Designing a minibinder against a VapC toxin

The target is a VapC family toxin of a type II toxin-antitoxin system from Bacteroidota.

Target sequence: MEQRYLIDTNVIIDNFGNKLTEKGKMLLYSVDVIISAVTKIELLGWMNATEMQLLPLYAFIDIATILPIDDAVIEKTITIRQTKKIALGDAIISATALVHNLTIISRNTSDFKNIDNLMVVNPYED

Starting binder sequence: QYLTEREKKRRIEELLRRAKELNSKIRKQLIIFIAMGVQSSTAEEFERIIEEAEEFVEEFEEERRQ

The two are predicted to dock like this:
């Protein structure tokens, strides 16, 4: 069964900064680009970004599947925040992954650790 | 002599235009190369990375034509 992933913002930024291991880069090359609407906002909501800095970001967004913050995601986000102390953005990303049965690719697995049924992979680890 | 910012932008725009004709996996990898070049700290690093990206896209354009 093919596993699909939701890619966290920091992983994308660090990949552009060439900070991932070779294993992490190979993982990102092999998977479809699926991101939350939160991730699009974080990538493009860059104050003072130059036109040249935005060009590859727009191209990256153009190849991505962007999952919306729809009613299902909203309700799941609410439930998560009622039971766990978690930043709003992380809660929305977690909810999106759960609603769509995706594994999160993130550096900060500890931020997601205590959320039931949530799968997270760290692309910086061997 | 290193390129001006306008010339760097034009070179990146051309790479992105050429990438649209390639399959999505190759296009993704090229976008990552371009993003790395944009984040480079020196003109020498920019030139190295973008030249590599140009060679990369040419390789797959040749394969596609065959």
């Amino acid at each position: 069964m093919e596993q699909r992933y939701l890619i966290d913002t920091n992983v994308i930024i660090d990949n552009f900064g060439n900070k991932l291991t070779e294993k992490g880069k190979m993982l990102l090359y092999s998977v479809d680009v699926i991101i939350s609407a939160v991730t699009k906002i974080e990538l493009l909501g860059w104050m003072n970004a130059t036109e040249m800095q935005l060009l590859p970001l727009y191209a990256f967004i153009d190849i991505a599947t962007i999952l919306p913050i729809d009613d299902a995601v909203i309700e799941k986000t609410i439930t998560i925040r009622q039971t766990k102390k978690i930043a709003l953005g992380d809660a929305i990303i977690s909810a999106t992954a759960l609603v769509h049965n995706l594994t999160i690719i993130s550096r900060n697995t500890s931020d997601f650790k205590n959320i039931d049924n949530l799968m997270v992979v760290n692309p910086y680890e061997d | 002599q290193y390129l001006t910012e306008r010339e760097k932008k034009r070179r990146i725009e051309e790479l992105l235009r050429r990438a649209k004709e390639l399959n999505s996996k190759i296009r993704k990898q090229l976008i990552i190369f371009i993003a790395m070049g944009v984040q480079s700290s020196t003109a020498e690093e920019f030139e190295r990375i973008i030249e590599e990206a140009e060679e990369f896209v040419e390789e797959f354009e040749e394969e596609r034509r065959q």

Every structure and outcome here is computed, and none has been measured.

Can changing the binder's lysine 9 to leucine be regarded as beneficial? No, it is predicted to be detrimental. Lys9, on the first helix, forms a salt bridge with the target's Glu51 and rests against Leu55. Leucine cannot pair with a charge, which may be why this variant has no reliable placement on the target. The starting design remains the incumbent, the design to beat.

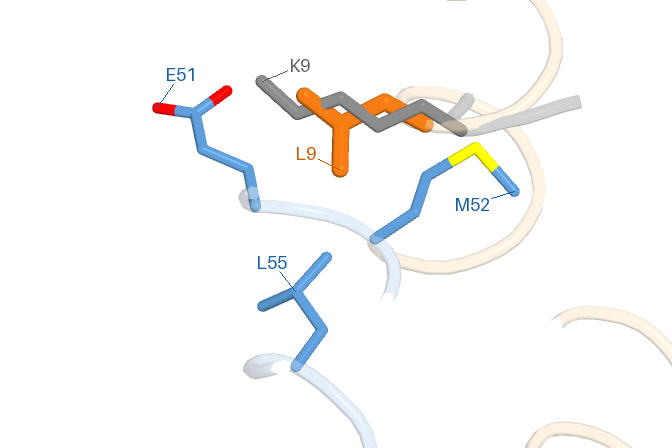
Lysine 9 to leucine near target Glu51, Met52 and Leu55, with the old side chain gray, the new one orange and target residues blue. Each close-up shows one of several predicted models, with close polar atoms joined by dashes; some don't hold up in repeat predictions, and the text doesn't count them.

Should glutamine 39 to methionine be avoided? Yes, predicted binding drops. Gln39, on the second helix, only grazes the target's Phe16 and Gly17, whereas methionine lies against target Trp46, outside the original site. The greasier side chain may draw the binder into a less favorable arrangement, and it is set aside.

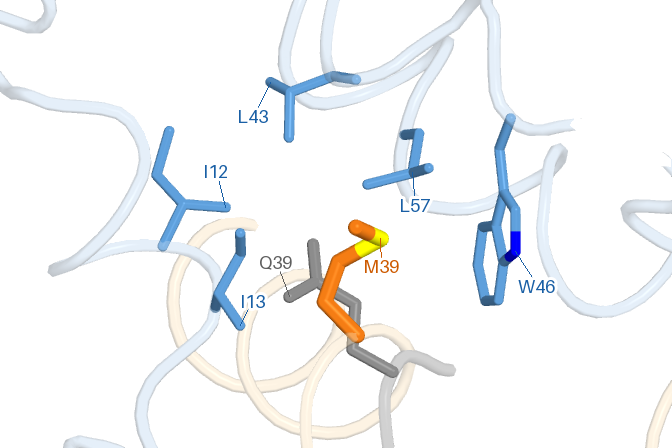
Glutamine 39 to methionine near target Leu43, Trp46 and Leu57, with the old binder laid onto the new pose.

How would binding shift if the binder took on isoleucine 32 to threonine? It is predicted to strengthen. Ile32 leans on the target's Tyr29, while threonine makes a hydrogen bond to target Asn15. A small side chain with a hydroxyl seems to suit this partly polar spot. The variant becomes the incumbent.

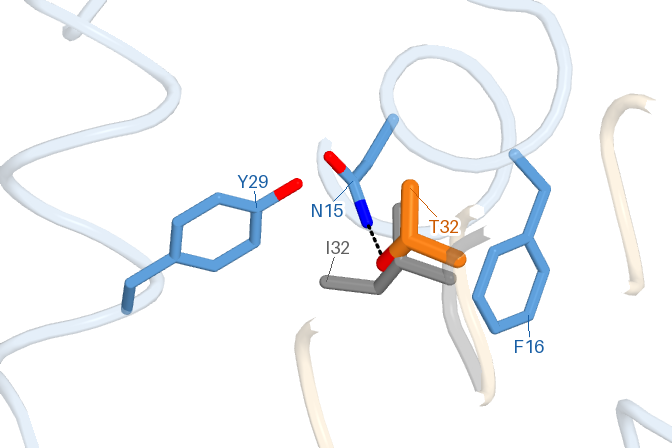
Isoleucine 32 to threonine beside target Asn15, Phe16 and Tyr29.

Can isoleucine 31 to leucine be considered helpful? No, it is predicted to be highly detrimental. Both side chains touch the target's Phe16, Ala59 and Phe60, but leucine misses Pro56. Although the binder's Thr32 gains a hydrogen bond to target Tyr29, the first helix loses contacts with target Met52, Leu55 and Ala59. Moving the side chain's branch point probably changes how the whole binder sits, so Ile31 stays.

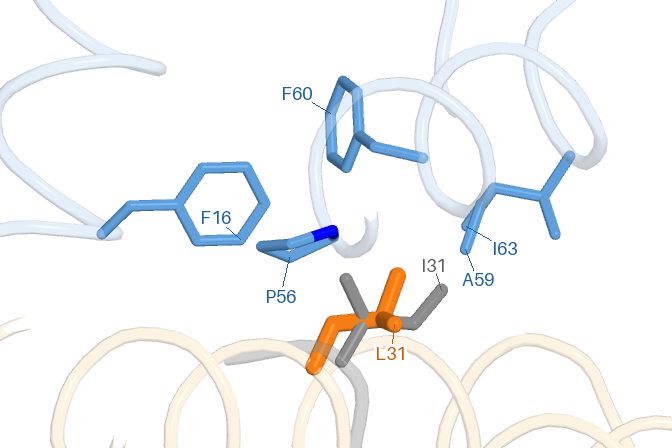
Isoleucine 31 to leucine among target Phe16, Pro56, Ala59, Phe60 and Ile63.

Should we avoid lysine 9 to alanine? Yes, predicted binding falls sharply, and the variant cannot be placed with confidence. Alanine has neither lysine's charge for the target's Glu51 nor its reach toward Leu55. Since leucine also fares poorly, the charge probably matters, and Lys9 is retained.

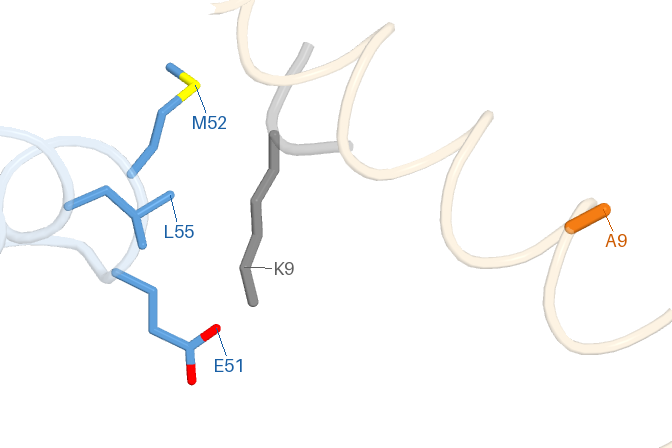
Lysine 9 to alanine near target Glu51, Met52 and Leu55, with the variant laid onto the earlier design's pose.

How would binding respond to lysine 28 to leucine? It is expected to strengthen. Lys28 hydrogen-bonds to the backbone of the target's Leu28, Tyr29 and Val31. Leucine gives up those bonds and a contact with target Val33, but keeps Tyr29 and Ile63 and adds Phe60. Meanwhile the binder's Lys25 settles against target Ser30 and Val31 and forms a salt bridge with Asp32. Nonpolar packing and the neighbor's new contacts apparently outweigh the lost bonds, and this variant is the new incumbent.

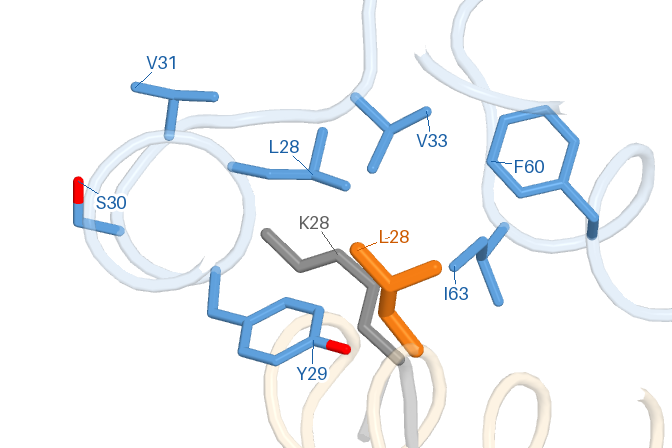
Lysine 28 to leucine beside target Tyr29, Val31, Phe60 and Ile63.

Is leucine 16 to isoleucine beneficial? No, it is predicted to be inconsequential. Either isomer lies against the target's Leu55 and Ala59, suggesting that branching matters less here than at binder position 31. The incumbent keeps Leu16.

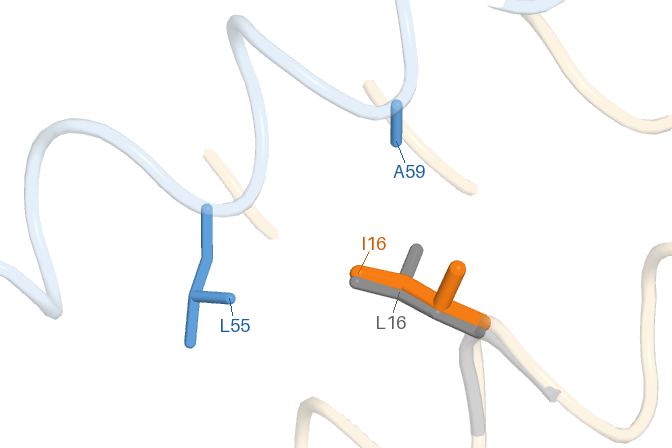
Leucine 16 to isoleucine beside target Leu55 and Ala59.

Should glutamate 13 to glutamine be avoided? Not necessarily; the prediction is neutral. Glutamine removes a negative charge close to the target's Glu51 and still touches Leu55, but the binder's Leu16 loses its own contact with that leucine. The effects may cancel, and the substitution is not carried forward.

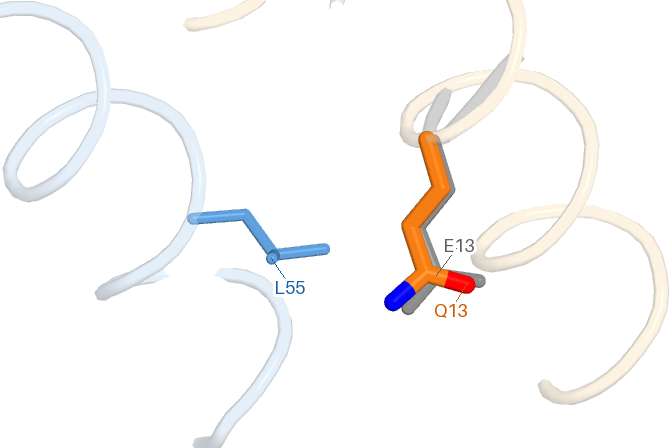
Glutamate 13 to glutamine beside target Leu55.

What would happen with isoleucine 34 to histidine and methionine 36 to tyrosine together? Binding is predicted to weaken greatly. In the incumbent, Ile34 covers the target's Pro56 and Met36 meets target Asn18. The variant finds no dependable pose. Either new ring might fit badly, but the pair cannot tell us which, and both are dropped.

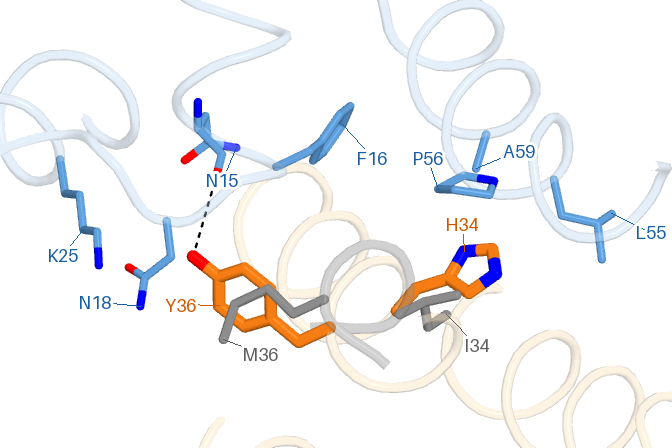
Isoleucine 34 to histidine and methionine 36 to tyrosine near target Phe16, Asn18 and Pro56.

Can arginine 27 to glutamate be regarded as beneficial? No, the computed effect is detrimental. Contact with the target's Ile63 survives, but the salt bridge to Asp62 does not. The binder's Glu13 and Leu16 also leave target Leu55, though its Lys25 gains target Tyr29. An acid near Asp62 is probably repelled, and the incumbent stands.

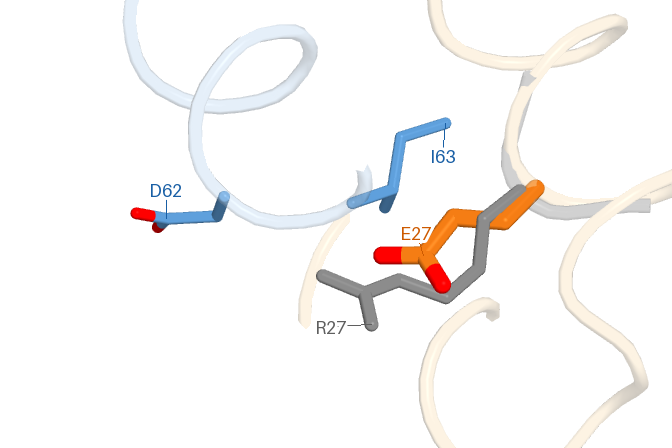
Arginine 27 to glutamate beside target Asp62 and Ile63.

Is phenylalanine 46 to histidine something to avoid? Not necessarily; predicted binding is about the same. From the third helix, Phe46 only brushes the target's Met52, while histidine makes fuller contact. Elsewhere, binder Thr32 bonds to target Tyr29 and binder Met36 reaches target Phe16, but binder Lys25 leaves target Val31. These exchanges bring no clear advantage, so Phe46 stays.

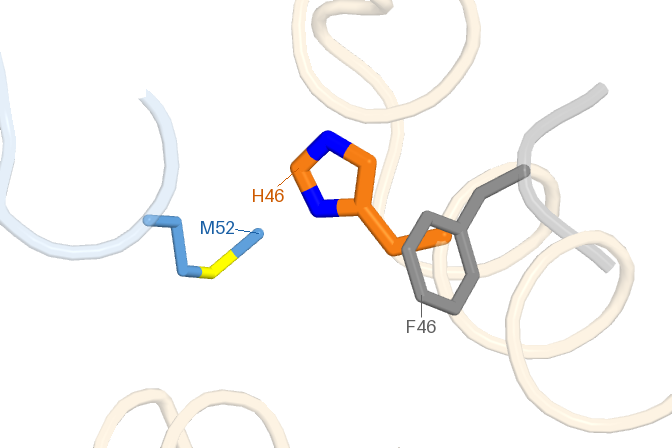
Phenylalanine 46 to histidine beside target Met52.

How would binding shift with arginine 27 to glutamine? It is predicted to strengthen. Like glutamate, glutamine keeps the target's Ile63 and surrenders the salt bridge to Asp62. This time, however, the binder's Lys20 pairs with that aspartate. A neutral amide plausibly permits a handover that another acid would discourage. This variant becomes the incumbent, even though binder Lys9 and Leu16 lose packing against target Glu51 and Leu55, respectively.

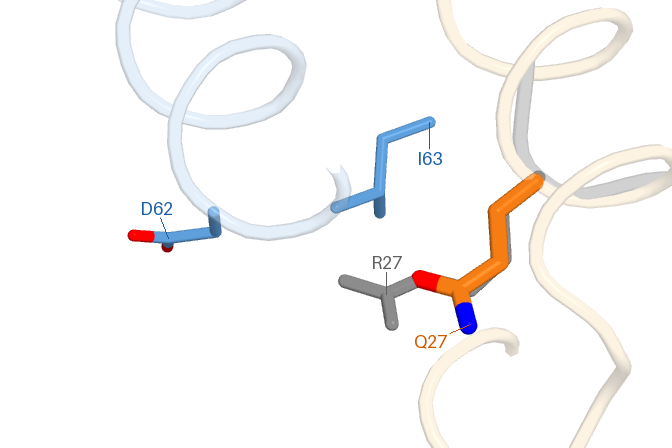
Arginine 27 to glutamine beside target Asp62 and Ile63.

Can lysine 25 to glutamine, together with phenylalanine 60 to glutamine, be counted as beneficial? Yes, the pair is predicted to help, and both enter the incumbent. Binder position 25 trades its salt bridge with the target's Asp32, and its packing against Ser30 and Val31, for contact with Tyr29 and a hydrogen bond to the Val31 backbone. Binder position 60 has no lasting contact with the target before or after. The visible change is at 25, but neither substitution is tested alone, so neither can claim the gain.

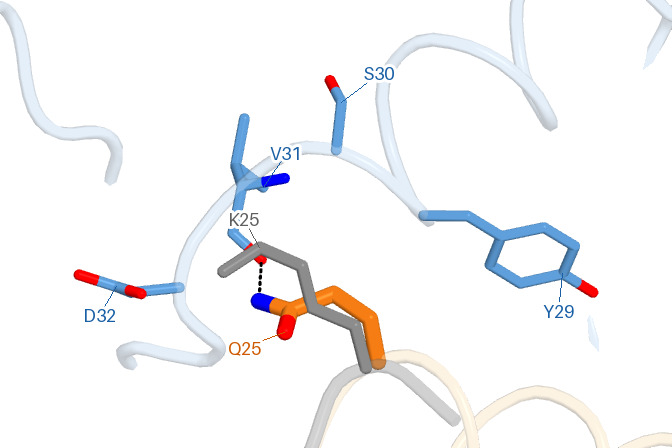
Lysine 25 to glutamine beside target Tyr29, Ser30, Val31 and Asp32.

Should methionine 36 to histidine be avoided? Not necessarily; it is modelled as neutral. Histidine keeps the contact with the target's Asn18, adds Phe16 and hydrogen-bonds to the Asn15 backbone. Perhaps offsetting this, binder Thr32 loses its packing against target Asn15 and its bond to Tyr29, and binder Ile12 parts from target Met52. The incumbent keeps Met36.

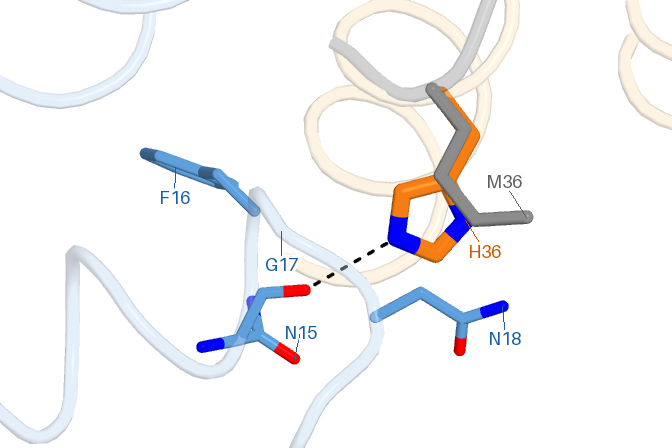
Methionine 36 to histidine beside target Asn15, Phe16, Gly17 and Asn18.

How would binding change with leucine 28 to glutamate plus isoleucine 31 to leucine? It is expected to weaken severely. Glu28 retains the target's Tyr29 and Ile63 but loses target Leu28 and Phe60, while Leu31 loses target Pro56 and Ile63. The bond from binder Gln25 to the target backbone also disappears. A charge probably suits this nonpolar patch poorly, but Leu31 is very damaging alone in an earlier design, so glutamate's share is uncertain. Neither is kept.

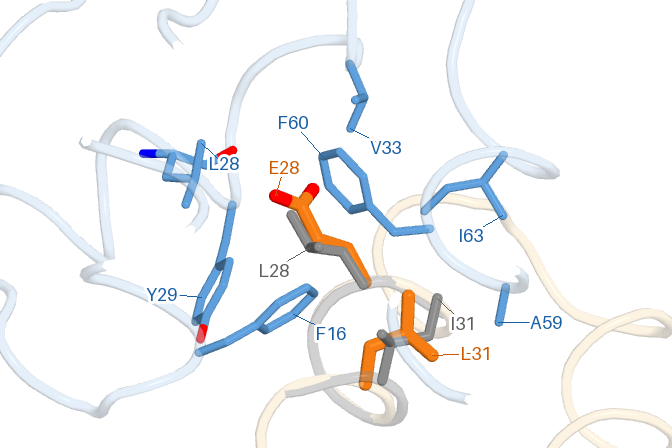
Leucine 28 to glutamate and isoleucine 31 to leucine among target Phe16, Tyr29, Phe60 and Ile63.

Is isoleucine 12 to valine, combined with methionine 36 to histidine, beneficial? No, it is predicted to be detrimental. His36 makes the same contacts as before, with the same losses at binder Thr32. The shorter valine holds the target's Leu55 but not Met52. Because histidine alone is neutral, valine or the combination is the likely cause. Yet that Met52 contact also vanishes with histidine alone, so the contacts do not fully explain the drop. The incumbent is unchanged.

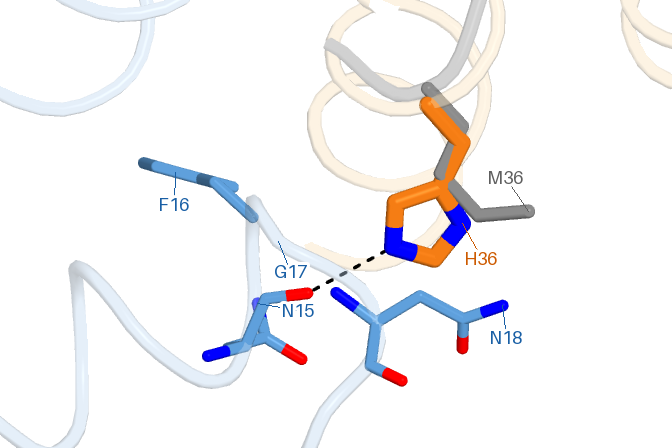
Methionine 36 to histidine in this double variant, near target Asn15, Phe16, Gly17 and Asn18.

Should leucine 28 to alanine be avoided? Yes, predicted binding drops steeply. Leucine nestles among the target's Leu28, Tyr29, Phe60 and Ile63, whereas alanine scarcely reaches Ile63. The binder's Gln25 and Gln39 also lose their hydrogen bonds to the target backbone, suggesting that bulk here steadies the entire second helix. The leucine stays.

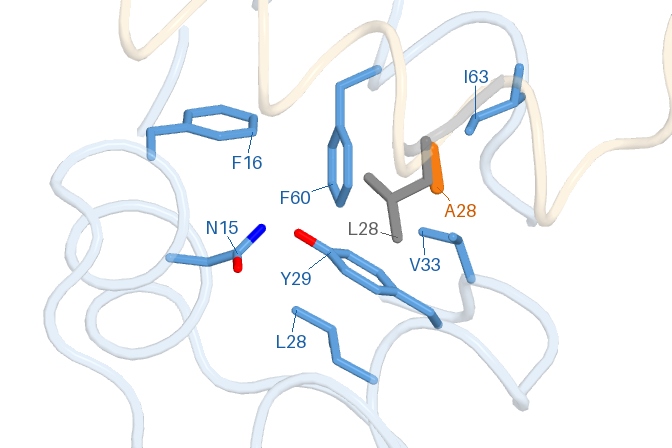
Leucine 28 to alanine among target Leu28, Tyr29, Phe60 and Ile63.

The best design overall therefore carries lysine 25 to glutamine, arginine 27 to glutamine, lysine 28 to leucine, isoleucine 32 to threonine and phenylalanine 60 to glutamine. It is predicted to bind far better than the starting design, with a confidently modelled interface.

Final binder sequence: QYLTEREKKRRIEELLRRAKELNSQIQLQLITFIAMGVQSSTAEEFERIIEEAEEFVEEQEEERRQ

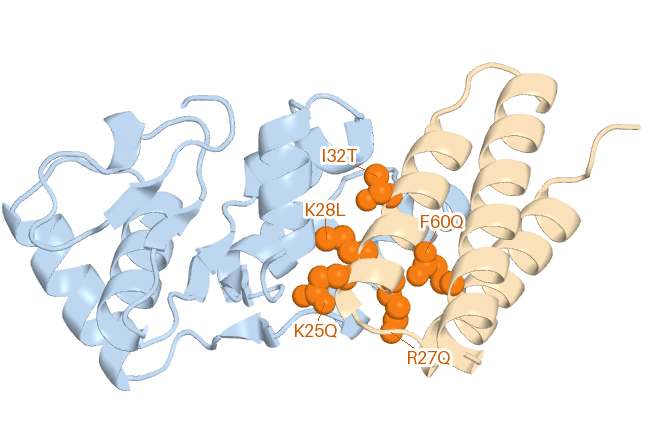
The final complex, with the target pale blue, the binder pale orange and side chains that differ from the start as orange spheres.

What, then, does this target want from a binder? The predictions favor a nonpolar center on the second helix, with Leu28 against the target's Tyr29, Phe60 and Ile63, and the beta-branched Ile31 spanning the target surface from Phe16 to Pro56 and Ile63. Around that center they favor neutral polar side chains: Thr32 for hydrogen bonds to target Asn15 and Tyr29, and Gln27, which leaves target Asp62 to the binder's Lys20. Glutamines at binder positions 25 and 60 are supported only as a pair. On the first helix, they favor a positive Lys9 opposite target Glu51, with nonpolar residues at 12 and 16 facing target Met52, Leu55 and Ala59.

The predictions argue against leucine or alanine at binder position 9, an acid at 27, a small side chain at 28, leucine at 31 and methionine at 39. Glutamate at 28, valine at 12, and histidine at 34 with tyrosine at 36 also warrant caution, although they are seen only in combinations.